Designing a minibinder for an octopus SCAN domain-containing protein 3-like

How can a binder cover an oily surface that has charges scattered through it? Burying hydrocarbon away from water generally helps binding, but a polar group buried with it needs a new partner. That is the problem posed by this mostly helical site on the SCAN domain-containing protein 3-like of Octopus vulgaris.

The target, possibly one domain of the full protein: MSLPVNKIRKYNDSYLNYGFYFVIKNGVPHPQCIICQKILCPESMKPSLLSRHQVSNHFETIGKPNDFFKNKKDNIRKIDDSFNFDINFLLSKLSYMISYRIAKAKKPHTIAENLIIPCIKDMFECFPGNKLEHIVRKIPCSNDTVNRRIRDLSENIKEQVIF

The starting binder, with 84 residues and two helices facing the target: GKLSIEAAEAIYDALTQAAKDLKKLARKFERLYRKAVRNNKNGENEGIIILLSYILRLLKKLIEFFEGLAQQFKDYIDAAKAAQ

The two are predicted to dock like this:
Amino acid sequence: MSLPVNKIRKYNDSYLNYGFYFVIKNGVPHPQCIICQKILCPESMKPSLLSRHQVSNHFETIGKPNDFFKNKKDNIRKIDDSFNFDINFLLSKLSYMISYRIAKAKKPHTIAENLIIPCIKDMFECFPGNKLEHIVRKIPCSNDTVNRRIRDLSENIKEQVIF
Amino acid sequence: GKLSIEAAEAIYDALTQAAKDLKKLARKFERLYRKAVRNNKNGENEGIIILLSYILRLLKKLIEFFEGLAQQFKDYIDAAKAAQ
């Protein structure tokens, strides 16, 4: 159940001093620990709960200056931005290769248009910058979704070959 | 309707190239991972190591996806050519 808009807690820049930045998931900001990458629920976007996580899990960071946390955040974001750029570029290239080359073969096929291209588009949904927290937090669920799509694609290919 | 051998070969080639490109990308992030581990004397890179571990796991799943799908198209192509 999604939260009503008037109950959505917004990130405050002072939360960095608890070791937190944020990620957007389905339009809702979630606190994310820059020390261990754990994503908390949106209701935890407040000082008492962020402090509790820091005290309980990262006590050695209590009292560190803002620049300590800013540098950690910046290093995390550099890696995240590099990966998101590289993967988006690669998937765009693949989408272009399939869309352009298959369409230009004069008889584009239903499996390319109705299954493969939508599957590639769904992978874009999994890996754009806004979706990294989903992948990190729900790795088993994300893997299950991808595995189910692999199974569905495999069954559709077999059906077209055999029947 | 049915998938032509020419179209299946084009899709197979695209998927195998995507898997190759993903493996190259995985090597890039594996080097970053190893560097972060080497330089983690006081735990200062723990967040980075966790992020890179998830990135590498995701890349492994993507490579398996594209290689698996490419194999399905190869099987289709081989069956269709044998039926000619």

Every structure and binding effect here is a computer model's estimate, presumably sensible but never measured. All swaps are in the binder. Each mutant is made from, and compared with, the best design so far, called the incumbent.

1. Problem: What does S4T/L69F/Q72H do to the starting design? Solution: It is predicted to be strongly deleterious, with no reliable placement on the target. In the binder, loop residue S4 has no lasting contact, while on helix 2, L69 rests against target L153 and Q72 grazes target S154 and I157. The new rings may crowd that surface, but the swaps cannot be judged separately.

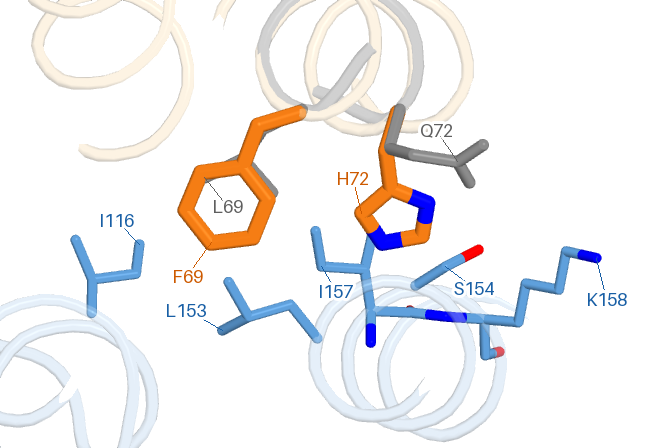
L69F/Q72H overlaid on the earlier pose near target L153, S154 and I157, with old side chains gray, new ones orange and target residues blue. These views use one predicted model apiece and draw its polar contacts as dashes; the description keeps to bonds found in a majority of the models.

2. Problem: How does L58F, on helix 2, fare? Solution: Predicted affinity is much lower, and the model cannot settle on a complex. The original leucine lies against target F83 and F127. A rigid phenyl ring may be hard to fit there with the binder's other side chains as they now stand.

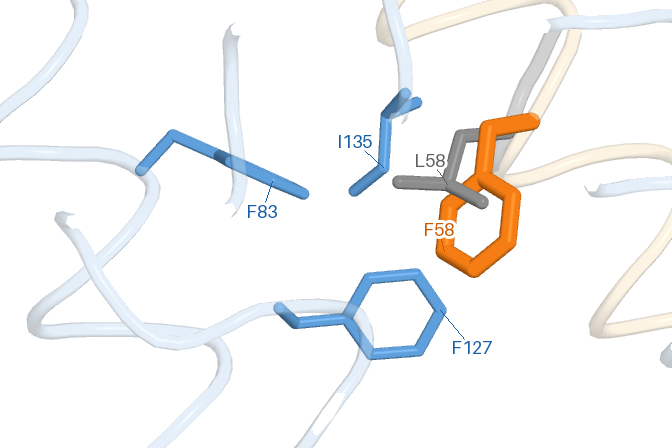
L58F overlaid on the earlier pose, with target F83, F127 and I135.

3. Problem: What follows from A14I, on helix 1? Solution: The mutant is predicted to bind better and becomes the incumbent. Alanine only brushes target L94, M97 and I98, whereas isoleucine nestles against target M97, I98 and R101. Filling this space with hydrocarbon apparently outweighs the lost contacts of binder L3 with target I111 and binder I11 with target I116.

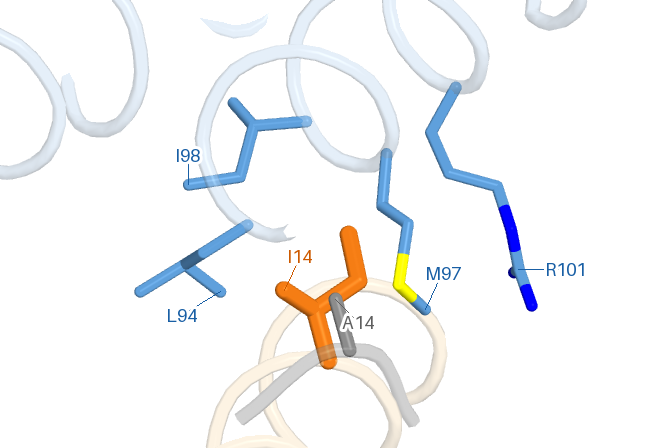
A14I with target L94, M97, I98 and R101.

4. Problem: What is the effect of E44R, in the loop between the helices? Solution: The calculation strongly disfavors it and finds no dependable binding arrangement. Binder E44 makes a backbone hydrogen bond to target K72, which arginine could in principle keep. The bond alone therefore does not explain the result, though repulsion between the new positive charge and that lysine might.

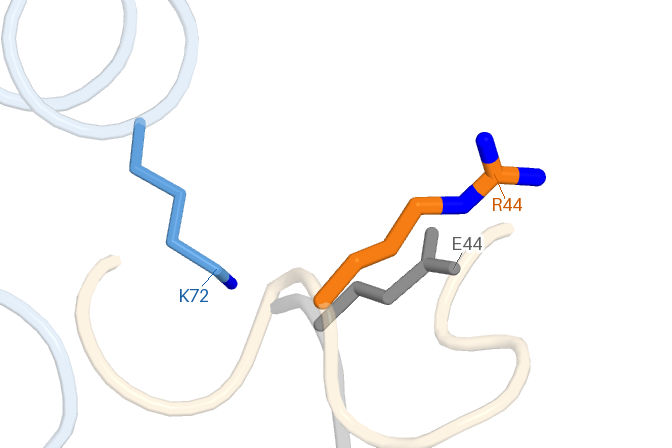
E44R with target K72.

5. Problem: Where does K28T/F29Y/F65Y lead? Solution: It is predicted to bind far worse, and its position on the target becomes uncertain. In the incumbent, binder K28 hydrogen-bonds to target S82 and forms a salt bridge with target D86. Binder F29 meets target F83, and binder F65 meets target C119, M123 and V146. Removing the charge or adding hydroxyls to oily contacts could each be costly.

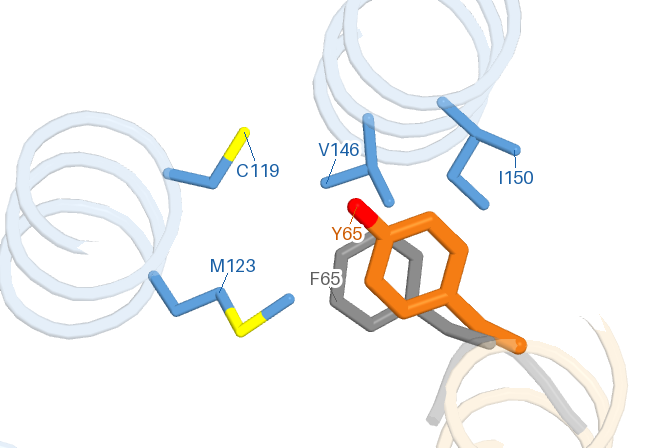
F65Y overlaid on the earlier pose, with target C119, M123, V146 and I150.

6. Problem: What about K28Q alone, on helix 1? Solution: The predicted effect is strongly negative, again without a trustworthy complex. Glutamine can hydrogen-bond, but it cannot replace lysine's ionic pairing with target D86. Threonine in the previous mutant is also uncharged, so both results suggest that the positive charge matters.

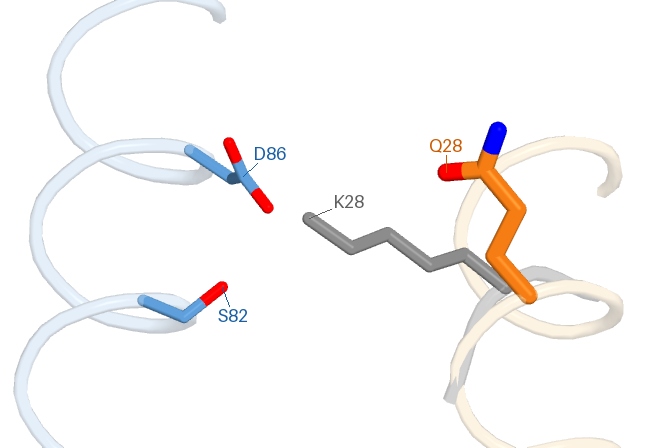
K28Q overlaid on the earlier pose, with target S82 and D86.

7. Problem: How does L62N/F65Y/F66Y, all on helix 2, compare? Solution: Predicted affinity is far lower, and no convincing docking emerges. Binder L62 normally touches target I87, M123 and F127. Binder F65 covers target C119, M123 and V146, and binder F66 covers target L94 and M123. Each swap brings a polar group to this greasy patch, plausibly at a cost in lost hydration, but none is isolated.

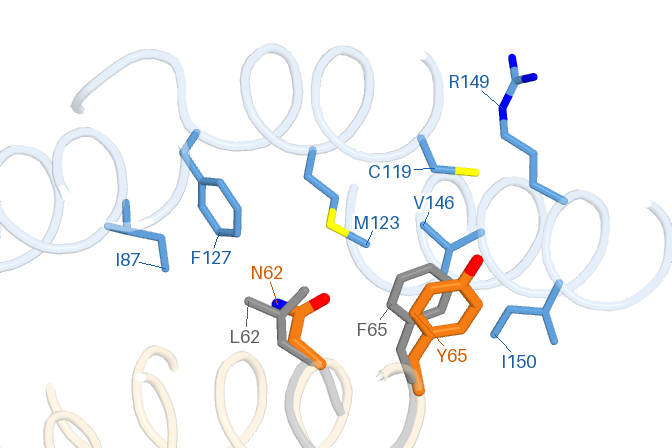
L62N/F65Y overlaid on the earlier pose, with target I87, C119, M123, F127 and V146.

8. Problem: What happens with I55K, on helix 2? Solution: The swap is predicted to be beneficial and joins A14I in the incumbent. Isoleucine leans on target F83. Lysine keeps that contact and adds a salt bridge to target D80. It seems suited to this boundary between oily and acidic surface because its hydrocarbon stem can lie along the ring while its charged tip reaches the carboxylate.

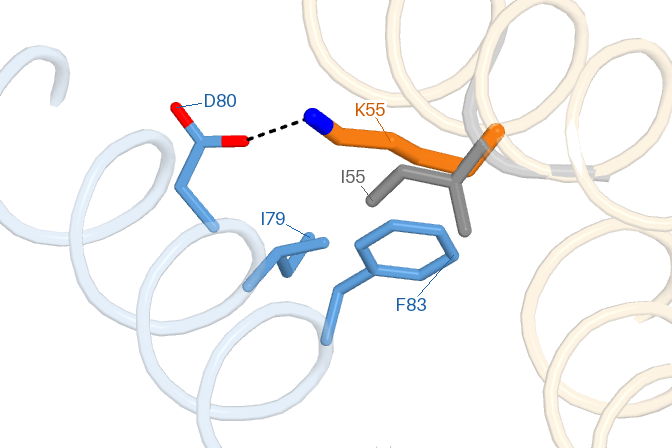
I55K with target I79, D80 and F83.

9. Problem: What does A10S, on helix 1, bring? Solution: It is predicted to be neutral and is not kept. Alanine skims target R101, and serine makes a hydrogen bond to it. The binder also moves, parting its L58 from target F127 and its F65 from target I150. Those losses may offset the bond, which must in any case compete with water.

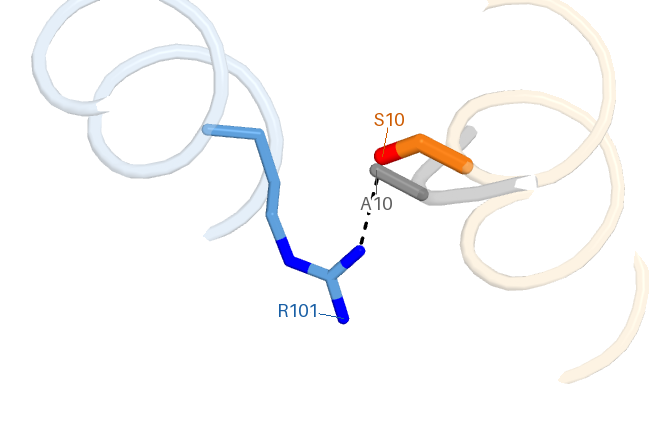
A10S with target R101.

10. Problem: How does I50V/Y54R/L58F, on helix 2, turn out? Solution: The calculation favors it, and all three swaps enter the incumbent. Binder V50 keeps isoleucine's contact with target Q37 but not with target C36, which binder E46 now meets. Binder Y54 has no stable partner, whereas R54 lies along target Q37 and hydrogen-bonds to its backbone. Binder F58 keeps target F83 but leaves target F127. As the binder resettles, its F65, F66 and F73 lose target I150, M123 and I116, respectively. The arginine's bond is a plausible gain, though no swap can take sole credit. L58F, so unfavorable in mutant 2, evidently depends on its surroundings.

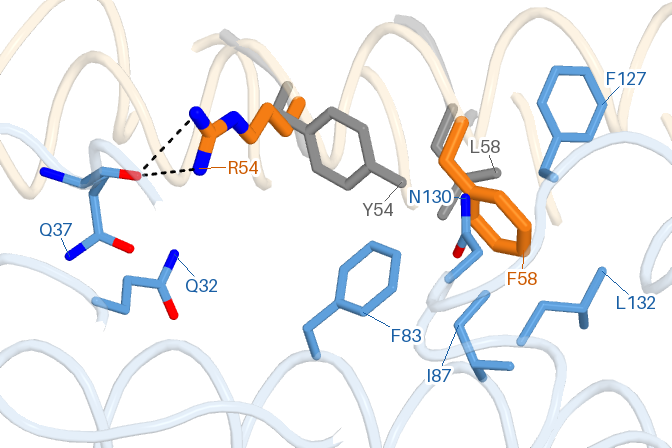
Y54R/L58F with target Q32, Q37, F83, I87 and F127.

11. Problem: What comes of L51R, on helix 2? Solution: Predicted affinity is lower, so the leucine stays. It sits against target I76 and I79. Arginine keeps target I76, hydrogen-bonds to target Q37 and forms a salt bridge with target D80, but gives up target I79. In the altered pose, binder K55 picks up target I79 and binder R54 no longer lies along target Q37. Arginine may be competing for partners that these neighbors already serve, while sacrificing a good hydrophobic fit.

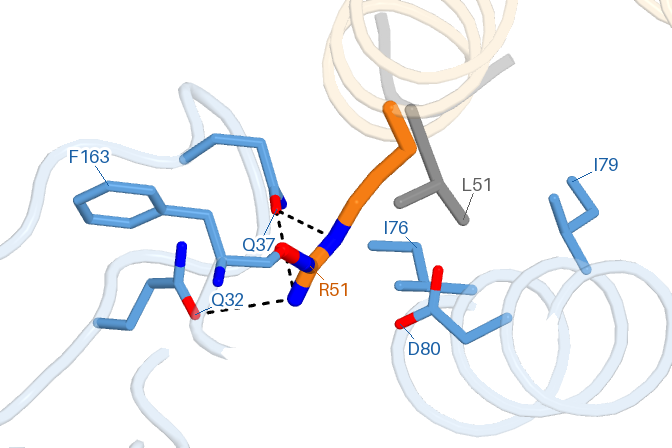
L51R with target Q37, I76, I79 and D80.

12. Problem: What does A7T/L25M/L62N do? Solution: Predicted affinity is about unchanged, and the incumbent stands. Binder position 7 has no persistent contact either way. Binder M25 keeps target D86 and I87 and trades target L90 for F83, while binder position 62 moves from target L132 to I135. Binder Q17 and D21 settle against target K93 and binder K28 bonds to target S82, but binder I14 loses target R101. L62N is tolerable in this setting, so it need not be the culprit in mutant 7.

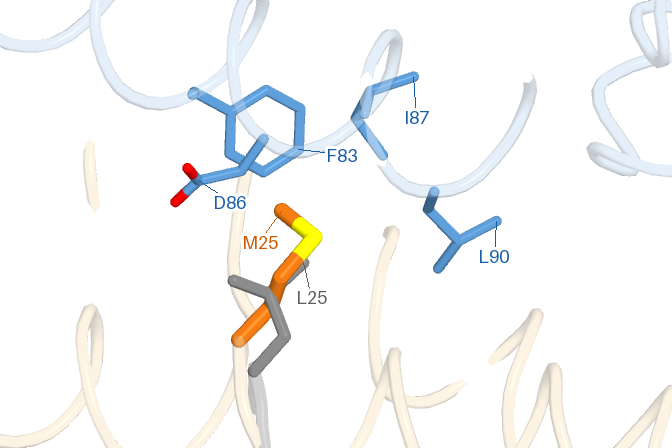
L25M with target F83, D86, I87 and L90.

13. Problem: What is the result of A18Y, on helix 1? Solution: The predicted effect is neutral, so alanine remains. It only just reaches target L94, while tyrosine presses against target L90 and L94. With the binder repositioned, its F58 also meets target I157 and its F66 meets target M123. The contacts do not explain why this extra coverage yields no gain.

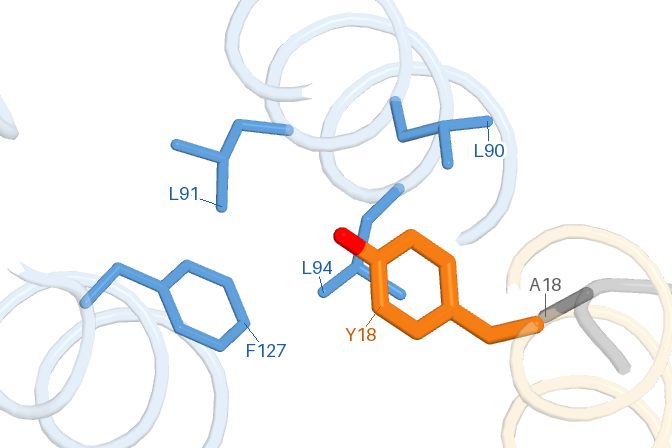
A18Y with target L90, L91, L94 and F127.

14. Problem: How does E46R, early in helix 2, fare? Solution: It is predicted to bind about as well and is set aside. Glutamate rests on target C36, while arginine only glances off target I35, C36, N57 and H58. A change in pose brings binder L51 to target Q37. Neither side chain at 46 forms a salt bridge, which may be why reversing the charge matters so little.

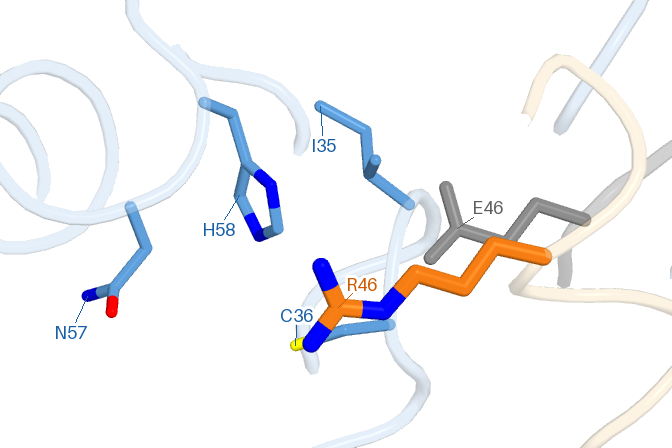
E46R with target I35, C36, N57 and H58.

15. Problem: What follows from K2Q/F58L/L59E? Solution: This mutant is predicted to be strongly deleterious. Binder position 2, in a loop, stays free of steady contacts, and positions 58 and 59 both still touch target F83. The binder shifts so that its K28 bonds to target S82 and its L51 meets target Q37, while its L25 leaves target L90. Leucine at 58 served earlier incumbents, so a carboxylate against the phenyl ring is the likeliest cost, though L59E is not tested alone.

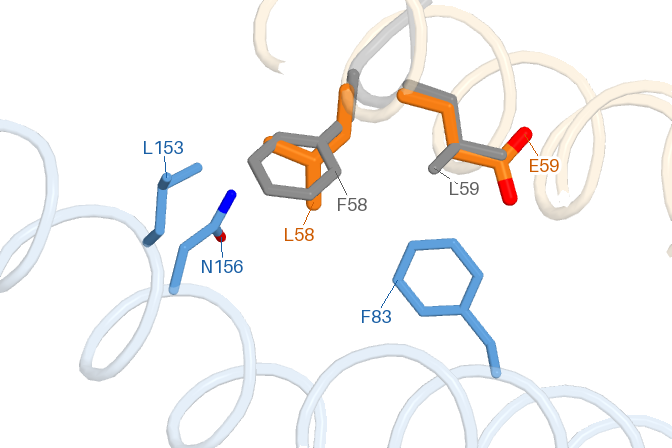
F58L/L59E with target F83, L153 and N156, the old binder overlaid on the new pose.

16. Problem: And L59M, on helix 2? Solution: The calculation has no real preference, and the incumbent is retained. Methionine, like leucine, offers target F83 a nonpolar surface, which probably makes them interchangeable. Changes in the pose seem to balance: binder F58 gains target I157 and Q160 and binder F66 gains target M123, while binder I14 loses target R101 and binder L25 loses target L90.

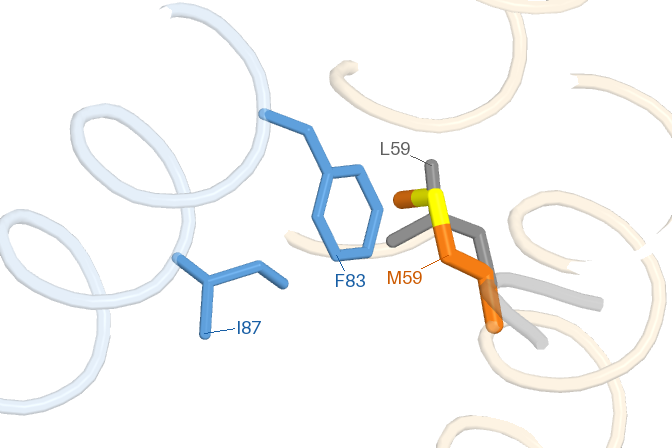
L59M with target F83 and I87.

17. Problem: What does I14Y, on helix 1, change? Solution: Predicted affinity stays much the same, so isoleucine is kept. Tyrosine also covers target M97 and I98, and it hydrogen-bonds to target R101 where isoleucine simply touches it. Binder F58 gains target F127 and binder F66 gains target L91, but binder L25 slips off target L90. Taken with A14I, this suggests that covering the patch matters more than which bulky side chain does it.

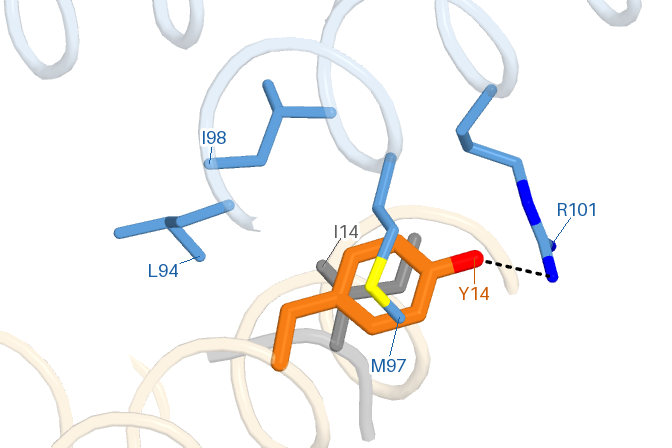
I14Y with target L94, M97, I98 and R101.

18. Problem: How does K2Q/I48V/F58V compare? Solution: The mutant is predicted to be neutral and is not carried forward. Binder position 2 again has no lasting partner. The smaller valines preserve the old contacts, binder V48 with target I79 and binder V58 with target F83. The pose adjusts, bringing binder F66 to target M123 and binder F73 to target I116. A ring at 58 thus seems dispensable here, which adds to the suspicion on L59E in mutant 15.

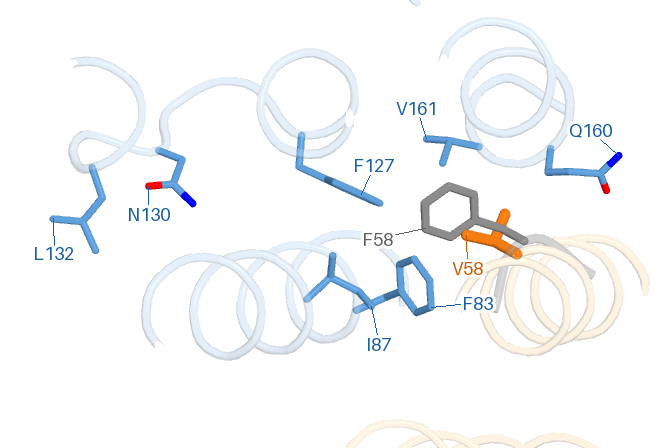
F58V with target F83, I87, F127 and L132.

The best design overall is mutant 10, which carries A14I/I50V/Y54R/I55K/L58F. It is predicted to bind far better than the start, and its interface is modelled with confidence.

Its sequence: GKLSIEAAEAIYDILTQAAKDLKKLARKFERLYRKAVRNNKNGENEGIIVLLSRKLRFLKKLIEFFEGLAQQFKDYIDAAKAAQ

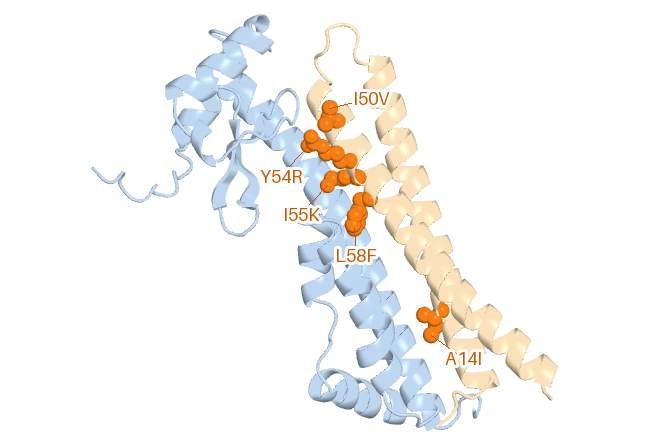
The whole final complex, with the target pale blue, the binder pale orange and side chains that differ from the start as orange spheres.

What does this target want from a binder? The predictions favor a hydrophobic core. Binder F29, F58 and L59 gather around target F83, binder I48, L51 and L52 cover target I79, and binder L22 and L25 meet target L90. Binder F65 rests on target M123, and binder F66 on target L94 and I120. Position 14 does best with a bulky side chain, isoleucine or tyrosine, over target M97 and I98. Methionine can serve at 59, while the best size at 58 depends on context.

Beside that core, the predictions favor lysine at binder 28 for target D86 and at binder 55 for target D80. The final model also pairs binder D21 with target K93, and has hydrogen bonds from binder G47 and R54 to the backbone of target I35 and Q37.

The calculation disfavors removing the charge at binder 28 and placing arginine at 44 or 51. Glutamate at 59 and tyrosine at 65 are suspect, although both appear only alongside other swaps. An added hydrogen bond or wider contact, as at binder 10 and 18, need not raise predicted affinity.